# Editing a minibinder against a SAVED domain-containing protein

The target is a SAVED domain-containing protein from Escherichia coli.

Target sequence: MPSNNEGVIGLAISFTMEILERDLPTEFVGHTLHVQLNTGFRFDNLPEEEEQEKIVKKLSYIIAELKKQADEVHLFISAQASVIVRLGSLYQEGLHGAINVWHWNSIANCYEWYLKITSKDLY

Starting binder: MRLRRRRGGVIAFLLLGPDGDEPSALIKYLKMRDKSLSRAERRRLLREAYEATVRNIEASPMSPRQKRRAIRAVRRLYRRLRAEL

Predicted starting complex, target first:
């Protein structure tokens, strides 16, 4: 829902395992951008520091662009911890705003709840 | 309320590589939804984003089976979005 101003937009980052539309909360079905790596789904994706840095910078750019288009950006992440930590290190309130990060429930097999992350939570 | 659950397709799909220009395809997906543009211009942007995405899938190191699955998904997305224009 770019430019629809009422909208929330989802960003599903599927690096280690695929995030499917059915894994998402109902309100994000049909409102989510999906991002995958060109190497497929692997727990050992992006083994080189330089490659990971390039990909994480692209994710940071994507989040900033989505923030320009929607009132809320919601993240659904299936990636190795190093990617998540690096992505967090690039957070800037002026570029990314408040970001809503969802938690996977392995019993229910869905993203069930989220926490809102702002600069106060990181610095 | 879970009663508002809807079935829908992905609004866009990006396949990232370290050296790819996937951000430009993202911008086209976002711009084609701008209703202040003519229908013809929105169709052009959508087609360009679709073609770029397919090229990225074909060039990827994924298996042939994974490529076919991804291309079918992107083609389905393209047809749905085009019909909505």
């Amino acid at each position: 829902m770019p430019s629809n101003n009422e909208g929330v937009i989802g960003l599903a980052i599927s690096f280690t395992m695929e995030i499917l539309e059915r894994d998402l909360p109902t309100e994000f079905v049909g409102h989510t951008l999906h991002v995958q790596l060109n190497t497929g789904f692997r727990f050992d994706n992006l083994p080189e520091e330089e490659e990971q840095e390039k990909i994480v910078k692209k994710l940071s750019y994507i989040i900033a662009e989505l923030k320009k288009q929607a009132d809320e950006v919601h993240l659904f992440i299936s990636a190795q911890a190093s990617v998540i930590v690096r992505l967090g290190s690039l957070y800037q309130e002026g570029l990314h705003g408040a970001i809503n990060v969802w938690h996977w429930n392995s019993i229910a097999n869905c993203y069930e709840w989220y926490l809102k992350i702002t600069s106060k939570d990181l610095y | 309320m879970r009663l508002r659950r809807r079935r829908g397709g992905v609004i866009a799909f990006l396949l990232l590589g370290p050296d790819g220009d996937e951000p430009s395809a993202l911008i086209k997906y976002l711009k084609m939804r701008d209703k202040s543009l003519s229908r013809a211009e929105r169709r052009r942007l959508l087609r360009e984003a679709y073609e770029a995405t397919v090229r990225n899938i074909e060039a990827s190191p994924m298996s042939p089976r994974q490529k076919r699955r991804a291309i079918r998904a992107v083609r389905r997305l393209y047809r749905r979005l085009r019909a909505e224009l």

All structures and binding effects here were computed rather than measured, and may be mistaken.

## The binder's strand and its flanking loops

Round 1 combined Arg4Met, Pro18Ile and Arg69His, which seemed to hurt predicted binding badly. Only Pro18 had made steady contact, resting against target Glu51 and Lys54. Its rigid ring may shape that loop, but the variant could not be placed reliably, leaving the cause uncertain.

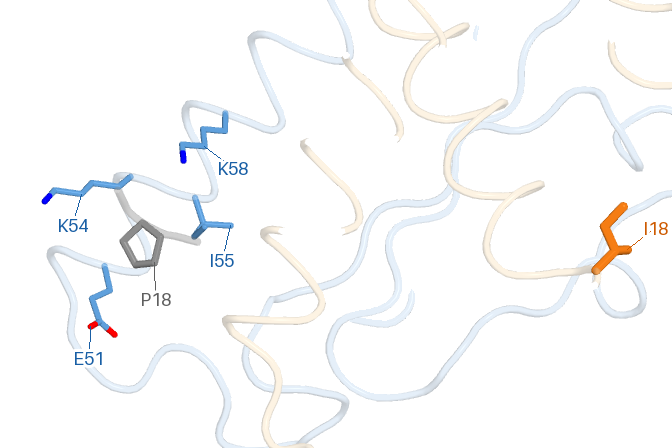
Pro18Ile, overlaid on the parent's pose near target Glu51 and Lys54, with the old side chain gray, the new one orange and target residues blue. Only one of the repeated predictions is pictured each time, with dashes for its possible hydrogen bonds; the discussion ignores those that don't recur across predictions.

Carrying Arg2Lys, Arg6Gln and Ile11Val, the round 2 binder was predicted to match the parent, which was retained. Positions 2 and 6 stayed unengaged. The shorter Val11 reached target Gly30 but gave up Ile9, Leu33 and a backbone hydrogen bond with Thr32, apparently at little net cost.

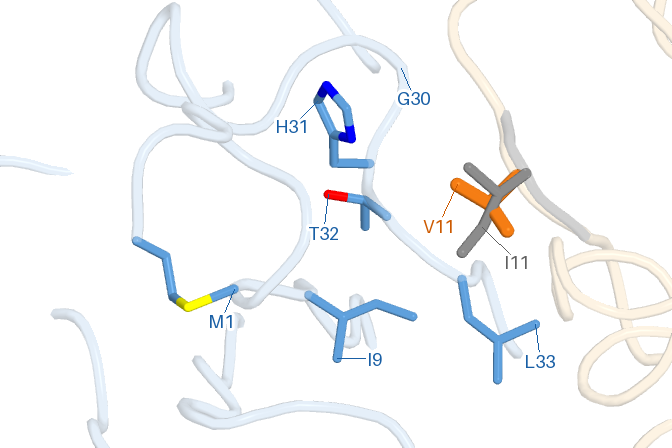
Ile11Val beside target Ile9 and Gly30 through Leu33.

Round 3, with Arg5Gln, Glu22Ser and Ser60Ala, looked like a step backward in the predictions. Glu22 had formed a salt bridge with target Lys58, and Ser60 had touched target Asn38. Losing the charge pair is a plausible cause, though no trustworthy pose emerged to support it.

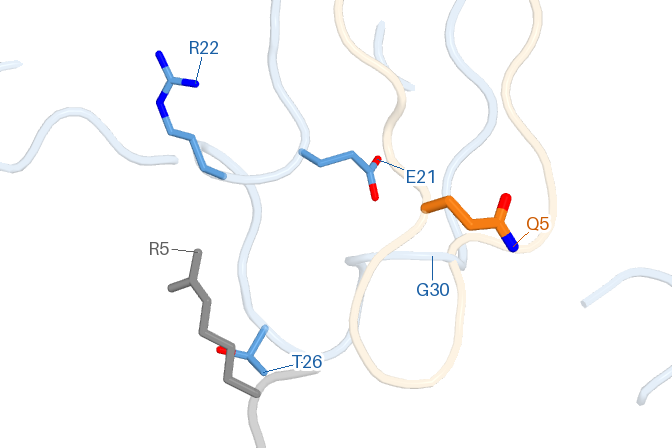
Arg5Gln, overlaid on the parent's pose near target Glu21, Arg22, Thr26 and Gly30.

Round 4 examined Leu14Ile, Pro23Gly and Arg33Gln, and predicted binding was level with the parent, which stayed. The pose shifted. Ile14 kept its backbone bonds to target His34 and Gln36 but lost leucine's packing against Leu33, Val35 and Ile62, while Gly23 left target Tyr61. Backbone pairing may have mattered more than those side chains.

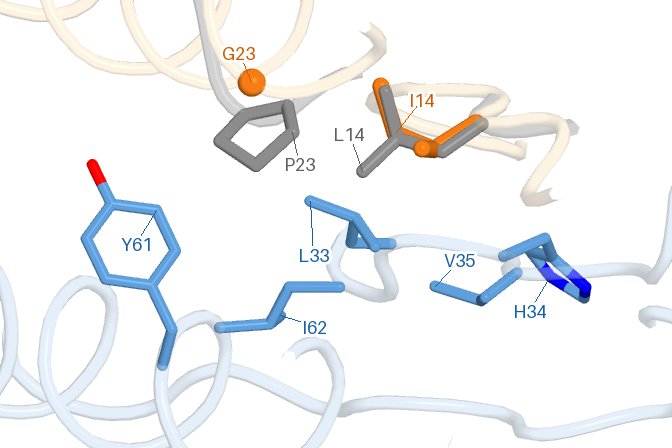
Leu14Ile and Pro23Gly near target Leu33, Val35, Tyr61 and Ile62.

In round 5, the predicted outcome for Arg6Leu, Leu15Val and Ile27Pro was a gain, making this the new parent. Val15 held target Gln36 and Asn38 while releasing Leu37, and its branched side chain suits a strand. Leu6 made no steady contact, and Pro27, like isoleucine, only grazed the target. Binder Pro23 and Met62 gained contact with target Lys58 and Asn38, respectively, but no single edit could be credited.

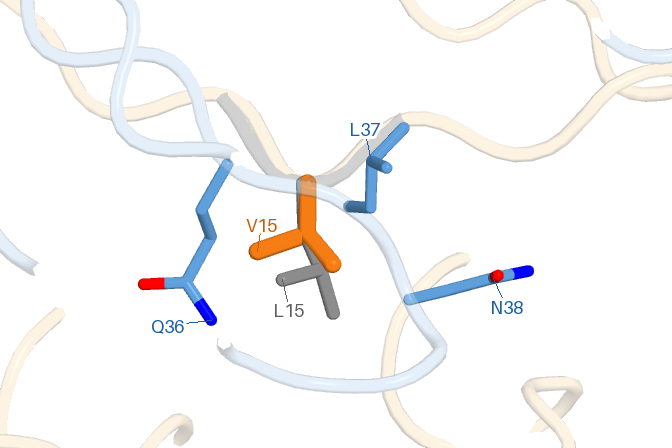
Leu15Val beside target Gln36, Leu37 and Asn38.

## The N-terminal tail and first helix

Round 6 put Met1Leu in the binder: likely a poorer binder than the parent. Leu1 settled against target Gln69, where methionine had made no lasting contact. That addition does not explain the loss.

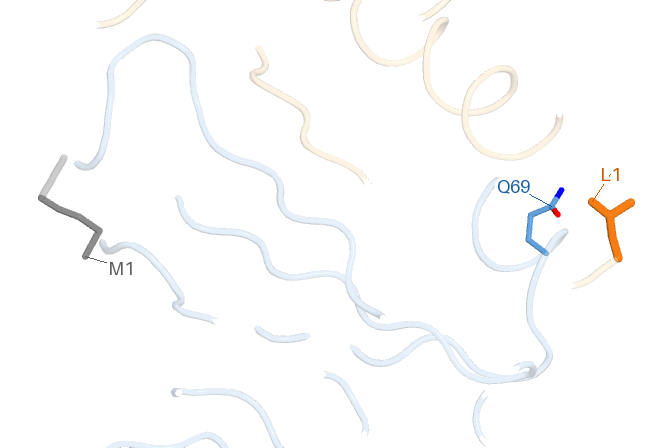
Met1Leu near target Gln69, with the parent overlaid on the new pose.

Round 7's Gly9Leu, Pro18Trp and Pro27Ile seemed to hurt predicted binding severely. The binder docked differently, with Trp18 leaving target Glu51 and Lys54 to hydrogen-bond with His103. Position 9 lost its backbone bond to target Gly30, and Ile27 made no steady contact. Replacing glycine and proline may have disturbed the backbone shape that fitted the original site.

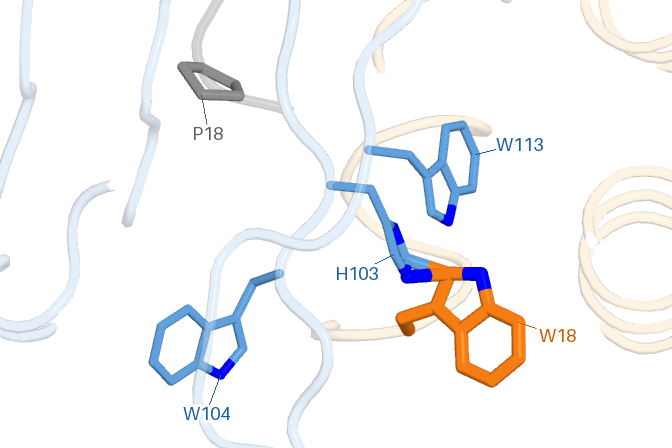
Pro18Trp near target His103, Trp104 and Trp113, with the parent overlaid on the new pose.

Carrying Phe13Val, Leu16Met and Leu30Arg, round 8's design was probably a weaker binder than the parent. Val13 still touched target Gln36, and Met16 extended its reach to Ile55, Lys58 and Leu59. Arg30 abandoned target Leu66 and paired with Glu65, but also approached the positive Lys68. That repulsion, or the shifted pose, may have outweighed the new packing.

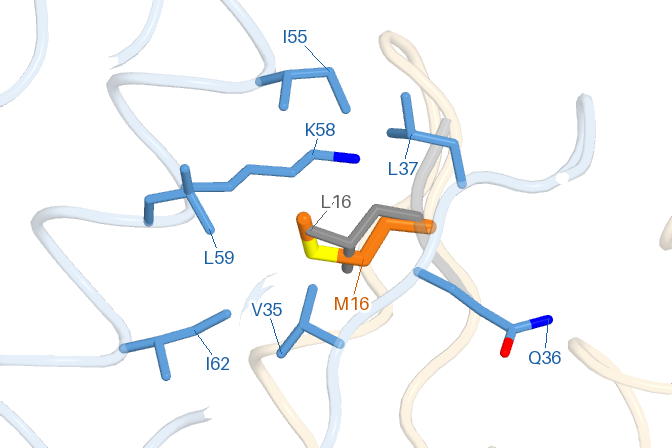
Leu16Met among target Val35, Ile55, Lys58, Leu59 and Ile62.

## The third helix and the loops

Round 9's Ala73Lys looked like an improvement in the predictions and was carried forward. Alanine, on the binder's third helix, had made no steady contact. The long, positive lysine formed a salt bridge with Glu18 in a target loop, the likeliest source of this single edit's benefit.

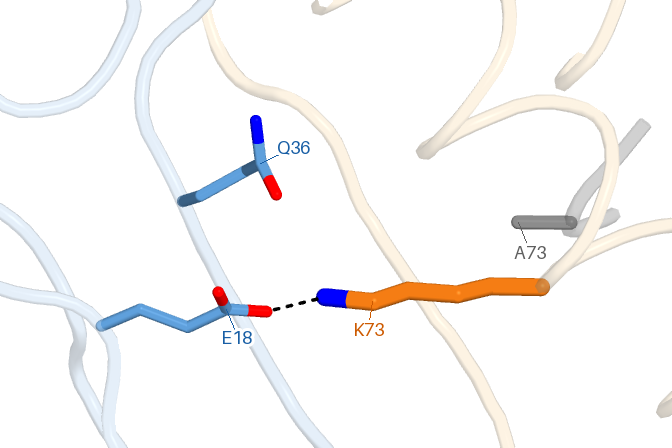
Ala73Lys near target Glu18 and Gln36.

Round 10 examined Lys73Met, and the result was a predicted loss. Methionine, similarly long but uncharged, merely brushed target Glu18, and some packing elsewhere faded. Together, these rounds suggested that position 73 needed charge and not just reach.

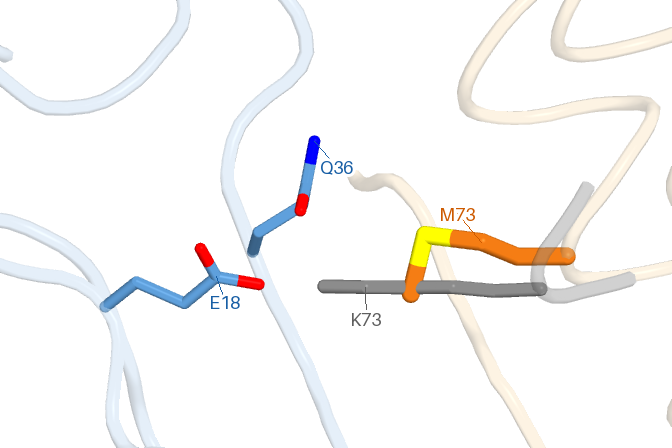
Lys73Met near target Glu18 and Gln36.

For round 11's Arg2Lys, Arg4Ser and Pro61Asp, the computed outcome was a loss. In this parent Arg2 paired with target Asp71, a salt bridge that Lys2 did not keep. Ser4 lost a faint touch on target His31, and Asp61 traded packing against target Asn38 for a backbone bond. The missing charge pair or proline could have been responsible.

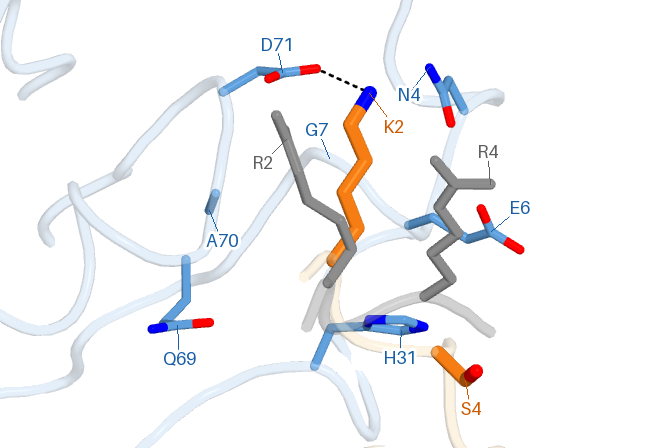
Arg2Lys and Arg4Ser near target His31, Gln69 and Asp71.

Round 12 put Gly8Ser, Pro61Ala and Arg69Ala in the binder: likely much poorer than the parent. Ser8 only skimmed target Gly30, and Ala61 made the same trade at target Asn38 as aspartate had. Ala69 removed the salt bridge that Arg69 by then made with target Glu18, perhaps compounding the loss of proline.

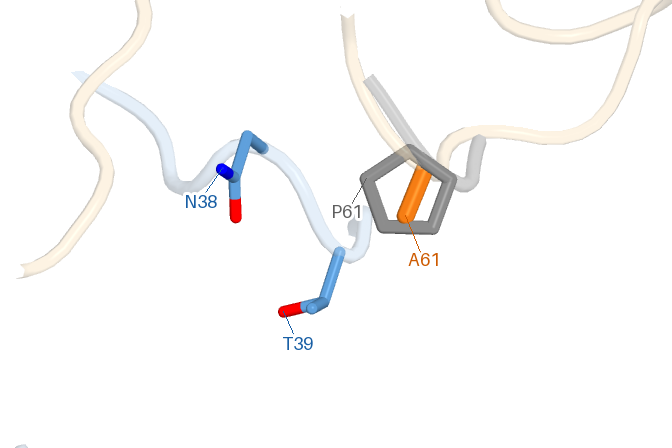
Pro61Ala beside target Asn38 and Thr39.

## Along the edge of the target's sheet

Round 13's Val10Ile, Pro23Val and Pro64Glu seemed to help predicted binding, and all were carried forward. Ile10 added target Glu21 to its contact with His34, while Val23 added target Ile62 to Lys58 and Tyr61. Position 64 stayed unengaged, though binder Met62 gained a backbone bond with target Asn38. Fuller nonpolar packing may have contributed.

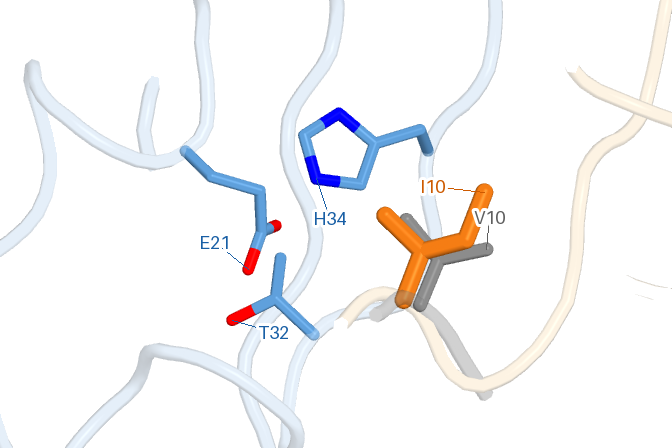
Val10Ile near target Glu21, Thr32 and His34.

Carrying Ile11Asn alone, the round 14 binder was probably far weaker than the parent. Isoleucine had lain against target Ile9, His31, Thr32 and Leu33, with a backbone bond to Thr32. Polar Asn11 touched only target Gly30. Binder Ile10 moved over to Ile9 and Thr32, vacating target Glu21 and His34, a rearrangement that appeared costly in this parent.

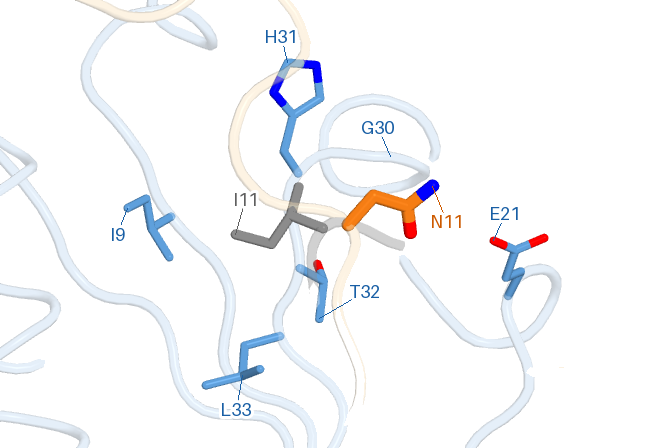
Ile11Asn near target Ile9, Glu21 and Gly30 through Leu33.

Round 15, with Ile11Val, Gly20Asp and Pro27Met, looked like a step backward in computed binding. Val11 lost target Ile9 and Leu33, Asp20 kept the backbone bond to target Lys58, and Met27 reached target Glu65. Meanwhile binder Val23 slipped off Lys58 and Ile62. Since Val11 had been tolerated in round 2, the other edits were also suspects.

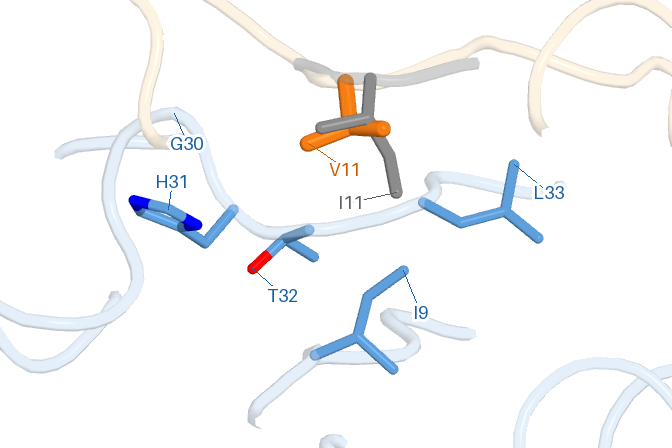
Ile11Val beside target Ile9 and Gly30 through Leu33.

Round 16 examined Val15His, Pro61Asp and Met62Gln, and the result was a large predicted loss. His15 kept target Gln36 but lost Asn38, and Asp61 disengaged. Gln62 still touched target Asn38, without methionine's backbone bond or its packing against Thr39 and Gly40. The pose shifted, possibly because these more polar residues held that loop poorly.

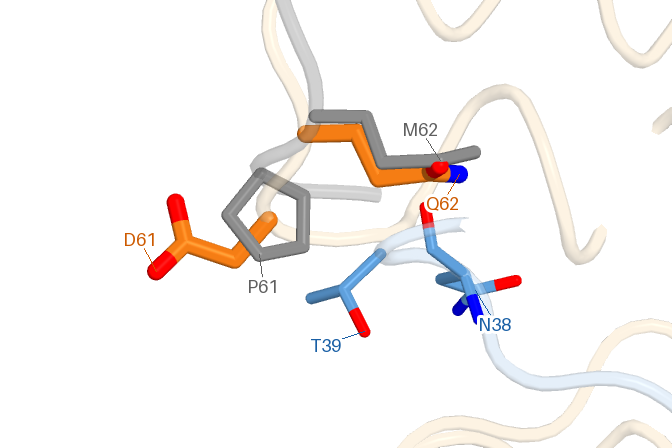
Met62Gln and Pro61Asp near target Asn38 and Thr39, with the parent overlaid on the new pose.

In round 17, the predicted outcome for Ile11Asn, Phe13Leu and Leu77Phe was a gain, and the edits were kept. The pose shifted, Asn11 again touched only target Gly30, and binder Ile10 again moved to Ile9 and Thr32. This time Phe77 covered target Glu21 and His34, which Leu77 had not engaged, while Leu13 added target Val35 to His34 and Gln36. The aromatic ring may have filled the surface vacated in round 14, although its effect was not separated from that of Leu13.

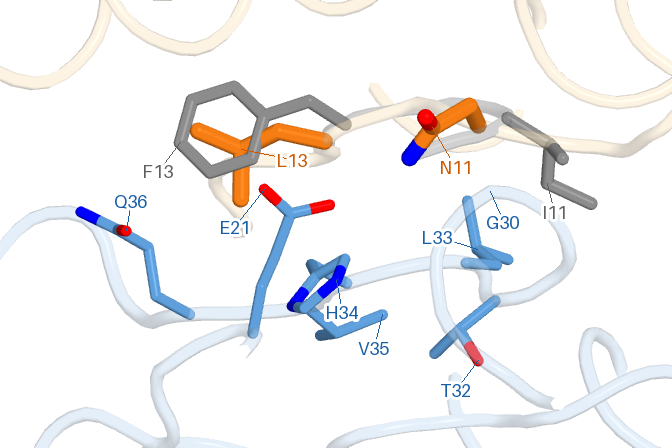
Ile11Asn and Phe13Leu near target Gly30 and Thr32 through Gln36.

## The interface as a whole

The round 17 design was the best overall, with a confidently modelled interface and much stronger predicted binding than the start. It carried Arg6Leu, Val10Ile, Ile11Asn, Phe13Leu, Leu15Val, Pro23Val, Ile27Pro, Pro64Glu, Ala73Lys and Leu77Phe.

Final binder: MRLRRLRGGINALLVLGPDGDEVSALPKYLKMRDKSLSRAERRRLLREAYEATVRNIEASPMSERQKRRAIRKVRRFYRRLRAEL

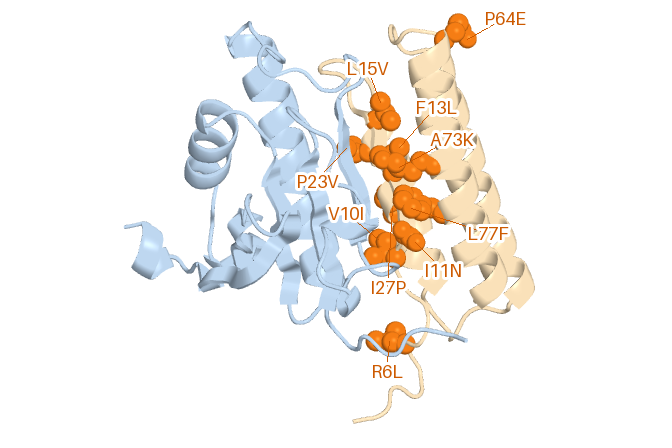
The final complex, with the target pale blue, the binder pale orange and side chains that differ from the start shown as orange spheres.

The predictions favored a binder whose residues 10 to 16 paired backbone to backbone with target His31 through Asn38, using mostly aliphatic side chains. Nonpolar Val23, Leu26 and Leu30 lay along the target helix from Lys58 to Gln69, and Pro61 and Met62 rested against target Asn38.

Complementary charges surrounded this core. Binder Asp19 and Glu22 met target Lys54 and Lys58, Arg69 and Lys73 met target Glu18, and Arg80 met target Glu21. The positive charge at 73 had the clearest support, having been tested alone.

The predictions argued against removing these charges, adding one near target Lys68, or replacing binder Pro18, Pro27 or Pro61, although that evidence came mostly from combined edits. At binder position 11, they favored isoleucine over asparagine unless Leu13 and an aromatic Phe77 came with it, keeping target Glu21 and His34 covered.